Q: What chemical problem does this site on a bacterial GCM domain-containing protein pose?

A: Its largely helical surface mixes aromatic and aliphatic side chains with charged and polar ones. A binder has to cover the greasy parts while leaving the polar groups a partner or access to water.

Q: Here is the target: MRNFTDLNAWKEAHRLVLFIYRITKDFPREELFGLVNQLRRAVISITSNIAEGFSRSSYKEKSQFYSMALGSLTEVQNQLIVSRDLGYITKKDFEELEDITITVSKLLNGLIKKSKTMIHNS

And here is the starting minibinder, 86 residues long: MIKFKKITKEEREEFFNKLLKQGLTKEEAQEFVDAAKEEIEKNPDIIDALLGGIAKFLDLSEKYGISDSTLSNIFGAFMELVKKLQ

Backbone model:
Amino acid sequence: MRNFTDLNAWKEAHRLVLFIYRITKDFPREELFGLVNQLRRAVISITSNIAEGFSRSSYKEKSQFYSMALGSLTEVQNQLIVSRDLGYITKKDFEELEDITITVSKLLNGLIKKSKTMIHNS
Amino acid sequence: MIKFKKITKEEREEFFNKLLKQGLTKEEAQEFVDAAKEEIEKNPDIIDALLGGIAKFLDLSEKYGISDSTLSNIFGAFMELVKKLQ
Repeated sequence: MRNFTDLNAWKEAHRLVLFIYRITKDFPREELFGLVNQLRRAVISITSNIAEGFSRSSYKEKSQFYSMALGSLTEVQNQLIVSRDLGYITKKDFEELEDITITVSKLLNGLIKKSKTMIHNS
Repeated sequence: MIKFKKITKEEREEFFNKLLKQGLTKEEAQEFVDAAKEEIEKNPDIIDALLGGIAKFLDLSEKYGISDSTLSNIFGAFMELVKKLQ
């Protein structure tokens, strides 16, 4: 594995980035500096933290950055629920986004577990 | 506010060549490079540069009919570029 873009966690998180950018184009203009900006920043932070964790040589640091990515994912999950309940995204789109967030969560937890195992075995 | 780094000619050419390898035309690749340069240079924060770049890259991908797979590779290359400039 030569680049963070080869990580399945990054690929799935990037899929989430594209989806969120596309659906937030249709949010009300009054949300541009509110919910739109918050969602977009949170989802970018997932992919950025995955990339950062990949680049770190310390397994402790890797675990910390991947955990920060998981925290950003939780923020996205919360804001997607808010967006659904405000009527900004359809039930169908919410369910698809929810499935992607679950997949990203599983992959991030896998990276965290692997990183923590390498701390104990080293 | 303090600008941390400017993108060099060599860094722009490297990114341009990566885009050509993704199958973009020279015209298409140049528009992506120009967008990347603009967003990096106006945004000293890495997340702000990424936000601006993604927004512009999505618009360009729709303009030129670029697949999500190719766009993912372009964004990965862009993220690498931005991180080098930290």

How are mutations in the binder judged?

A: Each design is compared with the working design, the best so far, from which it is made. All structures and all gains or losses in binding are computed, with no measurement to confirm them.

Q: What happens with Asp48Ser and Leu51Tyr, in helix 3?

A: The design is a poorer predicted binder. Ser48 gives up the aspartate's salt bridge to target Arg41. Leu51 lies against target Arg40, Arg41 and Ile44, whereas tyrosine retains only Arg40 from that patch. Either loss could matter.

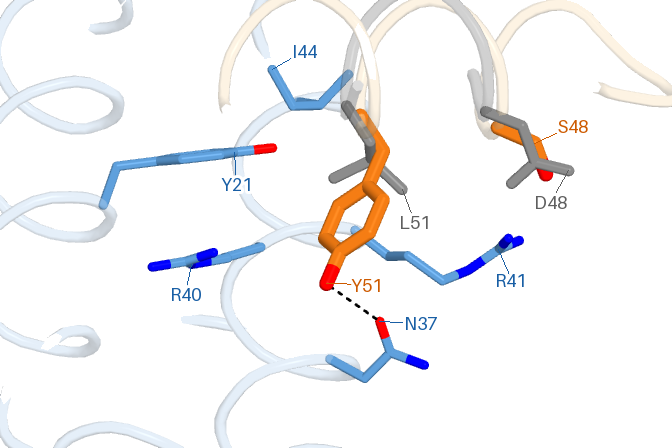
Leu51Tyr and Asp48Ser near target Tyr21, Arg40 and Arg41, with old side chains gray, new ones orange and target residues blue. Throughout, dashed lines are the polar contacts of just the one model drawn; the discussion ignores those that don't recur across predictions.

Q: And Asp68Glu with Met79Ile, in helix 4?

A: This too is a poorer predicted binder. Glu68 still meets target Leu18 but loses the salt bridge to Arg22. Methionine spans target Phe4, Thr47 and Ser48, while the shorter, branched isoleucine reaches only Phe4.

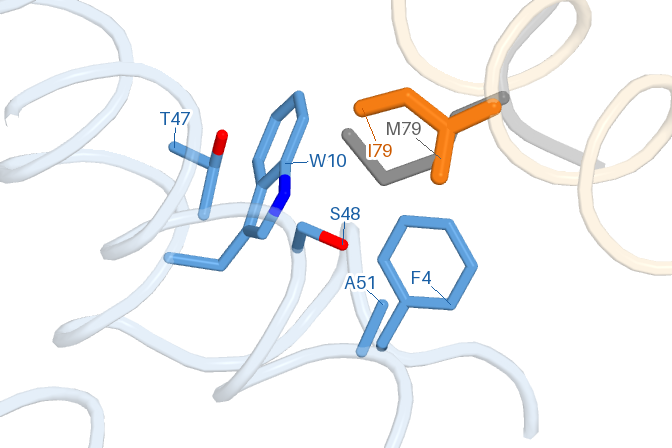
Met79Ile beside target Phe4, Thr47 and Ser48.

Q: What if Met79Ile comes with Lys18Ala?

A: Again the result is a poorer predicted binder. Binder position 18, in helix 1, has no lasting contact with the target either way. Ile79 keeps target Phe4 and trades Thr47 and Ser48 for Trp10. Suspicion falls on the shared Met79Ile, though neither design isolates it.

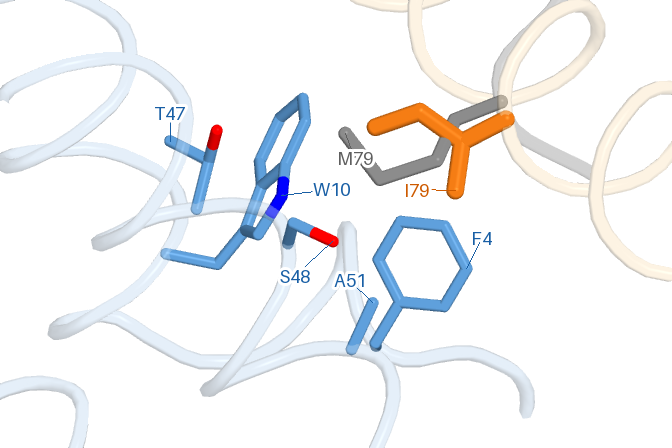
Met79Ile with target Phe4, Trp10 and Thr47.

Q: How about Leu58Glu and Asp59Ser, in helix 3?

A: They give a much poorer predicted binder, with no reliable placement on the target. Leu58 normally covers target Leu18 and Tyr21, and Asp59 pairs with target Lys25. Putting a carboxylate on a greasy patch while removing a salt bridge is plausibly costly.

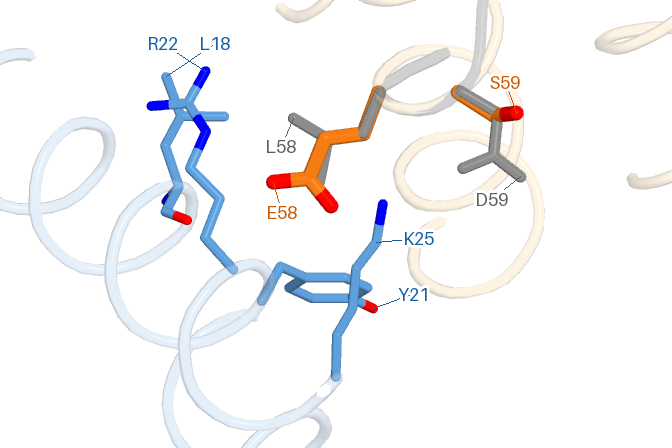
Leu58Glu and Asp59Ser, overlaid on the earlier design's pose, near target Leu18, Tyr21 and Lys25.

Q: What do Gly76Phe and Lys83Arg do in helix 4?

A: They make a far poorer predicted binder, whose position is uncertain. Gly76 just grazes target Phe4, Thr5 and Trp10, so a phenyl ring may not fit. Arginine keeps the charge with which Lys83 pairs with target Glu52, but its different shape could also contribute.

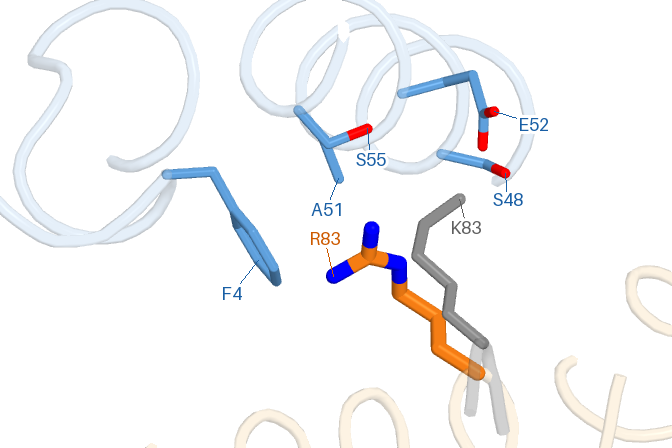
Lys83Arg near target Ala51, Glu52 and Ser55.

Q: And Phe75Tyr with Glu80Tyr, in the same helix?

A: Predicted binding is about unchanged. Either ring at position 75 rests on target His14. Tyr80 loses the glutamate's hydrogen bond to target Asn3 and only brushes Phe4, suggesting that those contacts are dispensable.

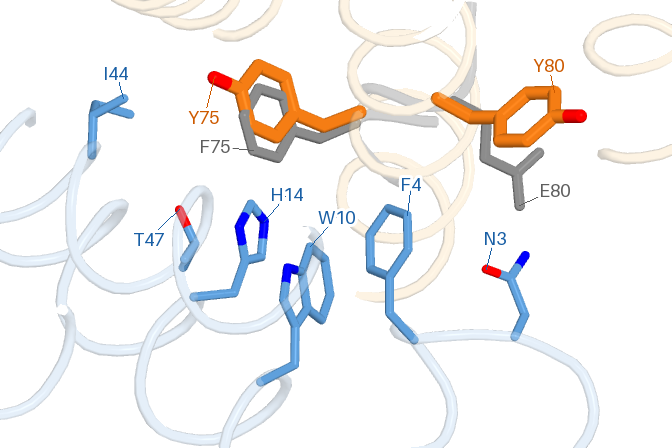
Phe75Tyr and Glu80Tyr with target Asn3, Phe4 and His14.

Q: What about Leu51Ser alone?

A: It is a much better predicted binder and replaces the starting sequence as the working design. Leucine's packing against target Arg40, Arg41 and Ile44 disappears, but serine keeps the backbone hydrogen bond to target Tyr21 and adds another through its hydroxyl. Elsewhere, Leu58 gains contact with target Arg22, and Lys83 hydrogen-bonds to target Ser55. A small polar residue seems to suit this spot between a tyrosine and arginines.

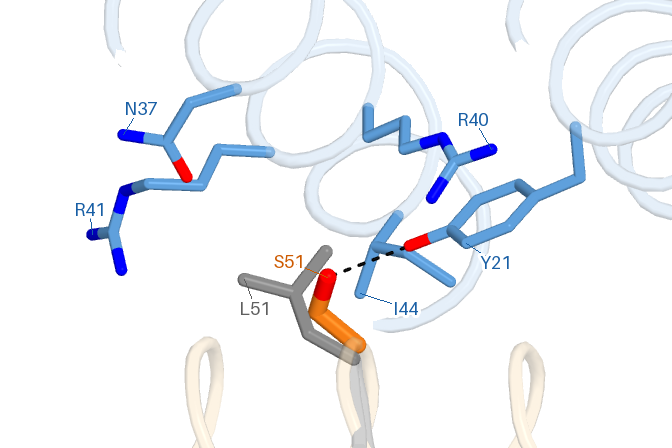
Leu51Ser among target Tyr21, Arg40, Arg41 and Ile44.

Q: What follows from Ile47Lys with Asp68Leu?

A: A much poorer predicted binder results, with no dependable bound arrangement. Ile47, in helix 3, lies against target Arg41 and Ile44, so lysine there may be repelled by the arginine. Leucine, meanwhile, cannot replace Asp68's salt bridge to target Arg22.

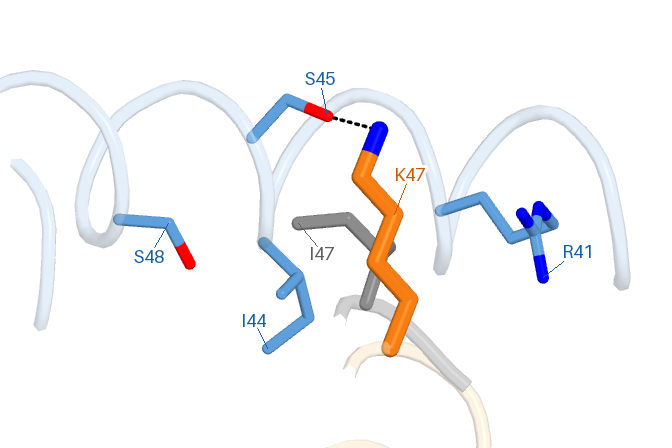
Ile47Lys near target Arg41, Ile44 and Ser45.

Q: And Ser51Ala with Leu58Lys?

A: This is a far poorer predicted binder that cannot be placed with confidence. Alanine lacks the hydroxyl that bonds to target Tyr21, and lysine brings positive charge to where Leu58 touches target Tyr21 and Arg22. Both are plausible causes.

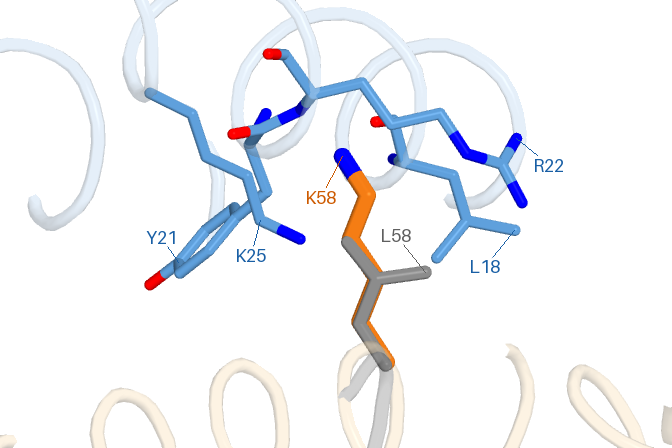
Leu58Lys, overlaid on the earlier design's pose, beside target Tyr21, Arg22 and Lys25.

Q: How does Ile47Lys fare with Ser51Val?

A: The pair makes a much poorer predicted binder. Lys47 keeps isoleucine's packing and hydrogen-bonds to target Ser45, but its charge sits close to that of Arg41. Val51 restores leucine-like packing and forfeits the side-chain bond to target Tyr21. A new salt bridge from Glu62 to target Arg22 apparently cannot compensate.

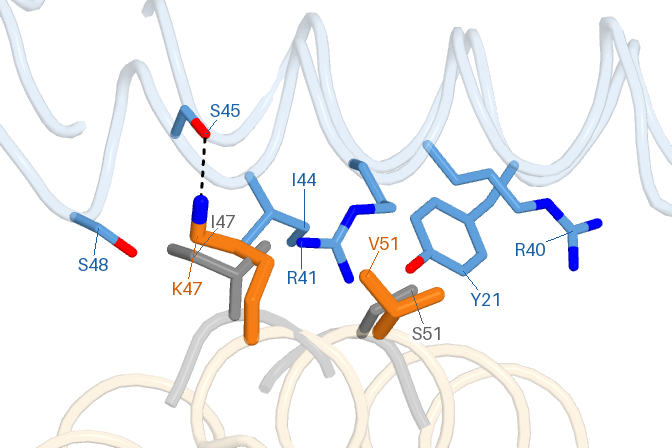
Ile47Lys and Ser51Val with target Tyr21, Arg41 and Ser45.

Q: What does Glu39Ala do, in helix 2?

A: It leaves a comparable predicted binder and is not carried forward. Neither side chain steadily touches the target. Lys83's hydrogen bond to target Ser55 disappears at no evident cost.

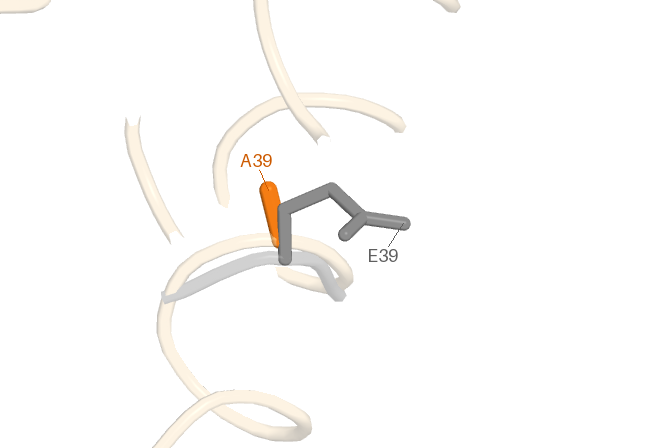
Glu39Ala, with no target residue near enough to draw.

Q: And Met79Ile together with Lys83Met?

A: This is a better predicted binder and becomes the working design. Ile79 holds on to target Phe4 and Trp10 but leaves Thr47. Met83 exchanges lysine's polar links to target Glu52 and Ser55 for packing against Ala51 and Glu52, and Phe75 picks up target Trp10. Since Met79Ile also appears in poorer predicted binders, the gain may come from Met83 or from the combination.

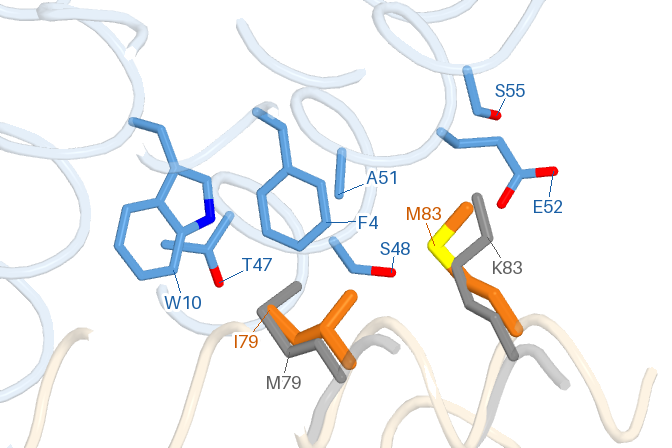
Met79Ile and Lys83Met near target Phe4, Trp10, Ala51 and Glu52.

Q: What about Ile47Asp?

A: On its own it yields a much poorer predicted binder. Aspartate still touches target Arg41 and hydrogen-bonds to Ser45, but loses Ile44, and the binder's packing around target Leu18 and Arg22 thins. With lysine and aspartate designs both faring badly, the position seems to need hydrophobic bulk, despite the neighboring arginine.

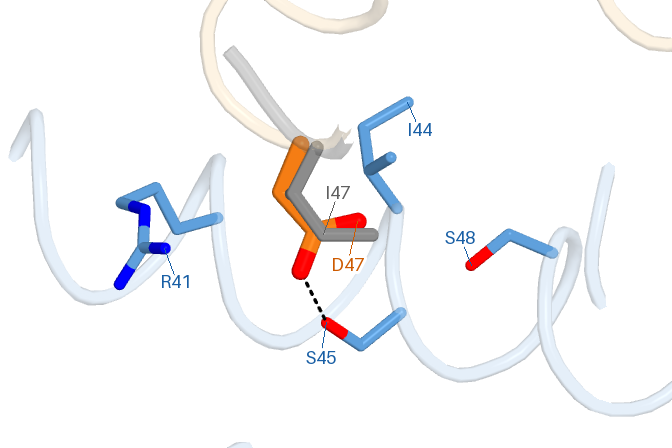
Ile47Asp beside target Arg41, Ile44 and Ser45.

Q: And Ile79Glu with Met83Lys?

A: That design is a far poorer predicted binder. Glu79 hydrogen-bonds to target Trp10 and the Ser48 backbone, and Lys83 regains its salt bridge to target Glu52. However, isoleucine's packing against Trp10 goes, as do contacts with target Leu18 and Arg22. The new bonds may not repay the cost of stripping water from a carboxylate beside aromatic rings.

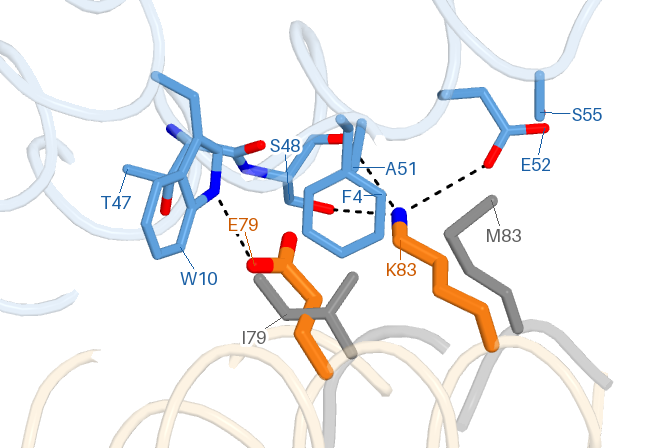
Ile79Glu and Met83Lys with target Phe4, Trp10, Ser48 and Glu52.

Q: What comes of Ile54Met and Val82Ala?

A: They produce a better predicted binder, and both join the working design. Met54, in helix 3, keeps isoleucine's contacts with target Leu18, Tyr21 and Ile44 and also reaches Val17, although Ile47 slips off target Ile44 and Phe75 off target Trp10. Position 82, in helix 4, makes no steady contact before or after. Flexible methionine may fill the hydrophobic patch more fully, but its effect is not isolated.

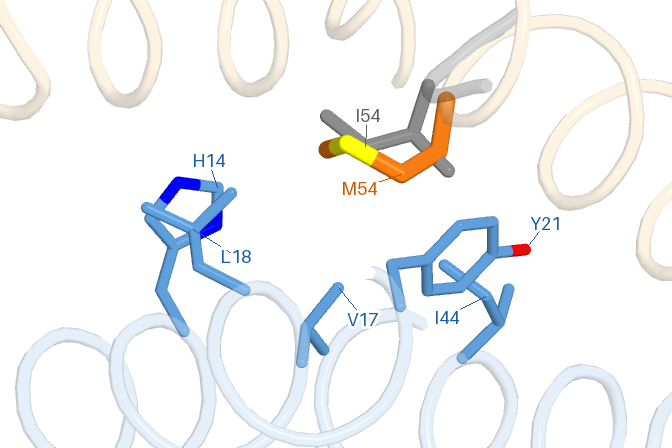
Ile54Met among target Val17, Leu18, Tyr21 and Ile44.

Q: And Glu80Asp?

A: Predicted binding stays much the same, so Glu80 remains. The shorter aspartate touches target Phe4 but loses the hydrogen bond to Asn3, which again appears to matter little.

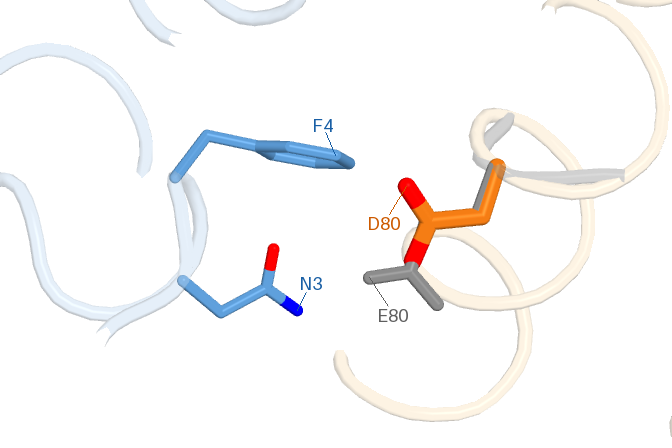
Glu80Asp next to target Asn3 and Phe4.

Q: Which design is best overall?

A: The one carrying Leu51Ser, Ile54Met, Met79Ile, Val82Ala and Lys83Met. It is a much better predicted binder than the start, with a confidently modelled interface. Its sequence is: MIKFKKITKEEREEFFNKLLKQGLTKEEAQEFVDAAKEEIEKNPDIIDALSGGMAKFLDLSEKYGISDSTLSNIFGAFIELAMKLQ

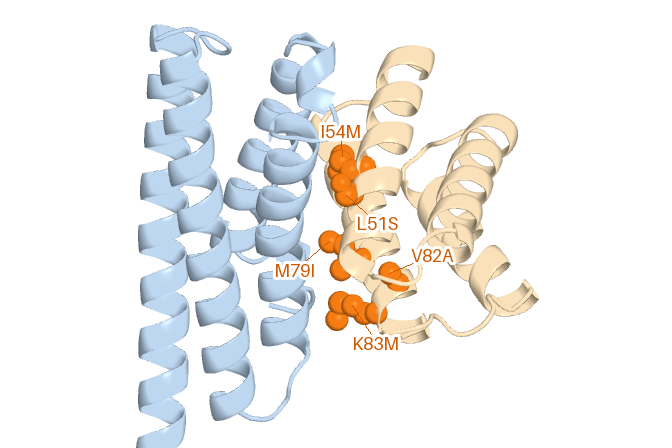
The whole final complex, with the target pale blue, the binder pale orange and side chains that differ from the start as orange spheres.

Q: So what does this target want from a binder?

A: The predictions favor a hydrophobic face on helices 3 and 4: Met54 and Leu58 around target Tyr21, Ile47 against target Arg41, Ile79 on target Phe4 and Trp10 in combination with Met83 on target Ala51, and an aromatic ring at 75 on target His14. The clearest single gain is a small hydroxyl side chain at 51, bonded to target Tyr21.

Around that face, the favored design keeps acids opposite the target's basic residues: Asp45 and Asp48 with Arg41, Asp59 and Glu62 with Lys25, and Asp68 with Arg22, though none is tested alone. Binder positions 39 and 80 appear tolerant. The predictions argue against charge at 47 and, from paired mutations only, against charge at 58 or 79, bulk at 76 and loss of the hydroxyl at 51.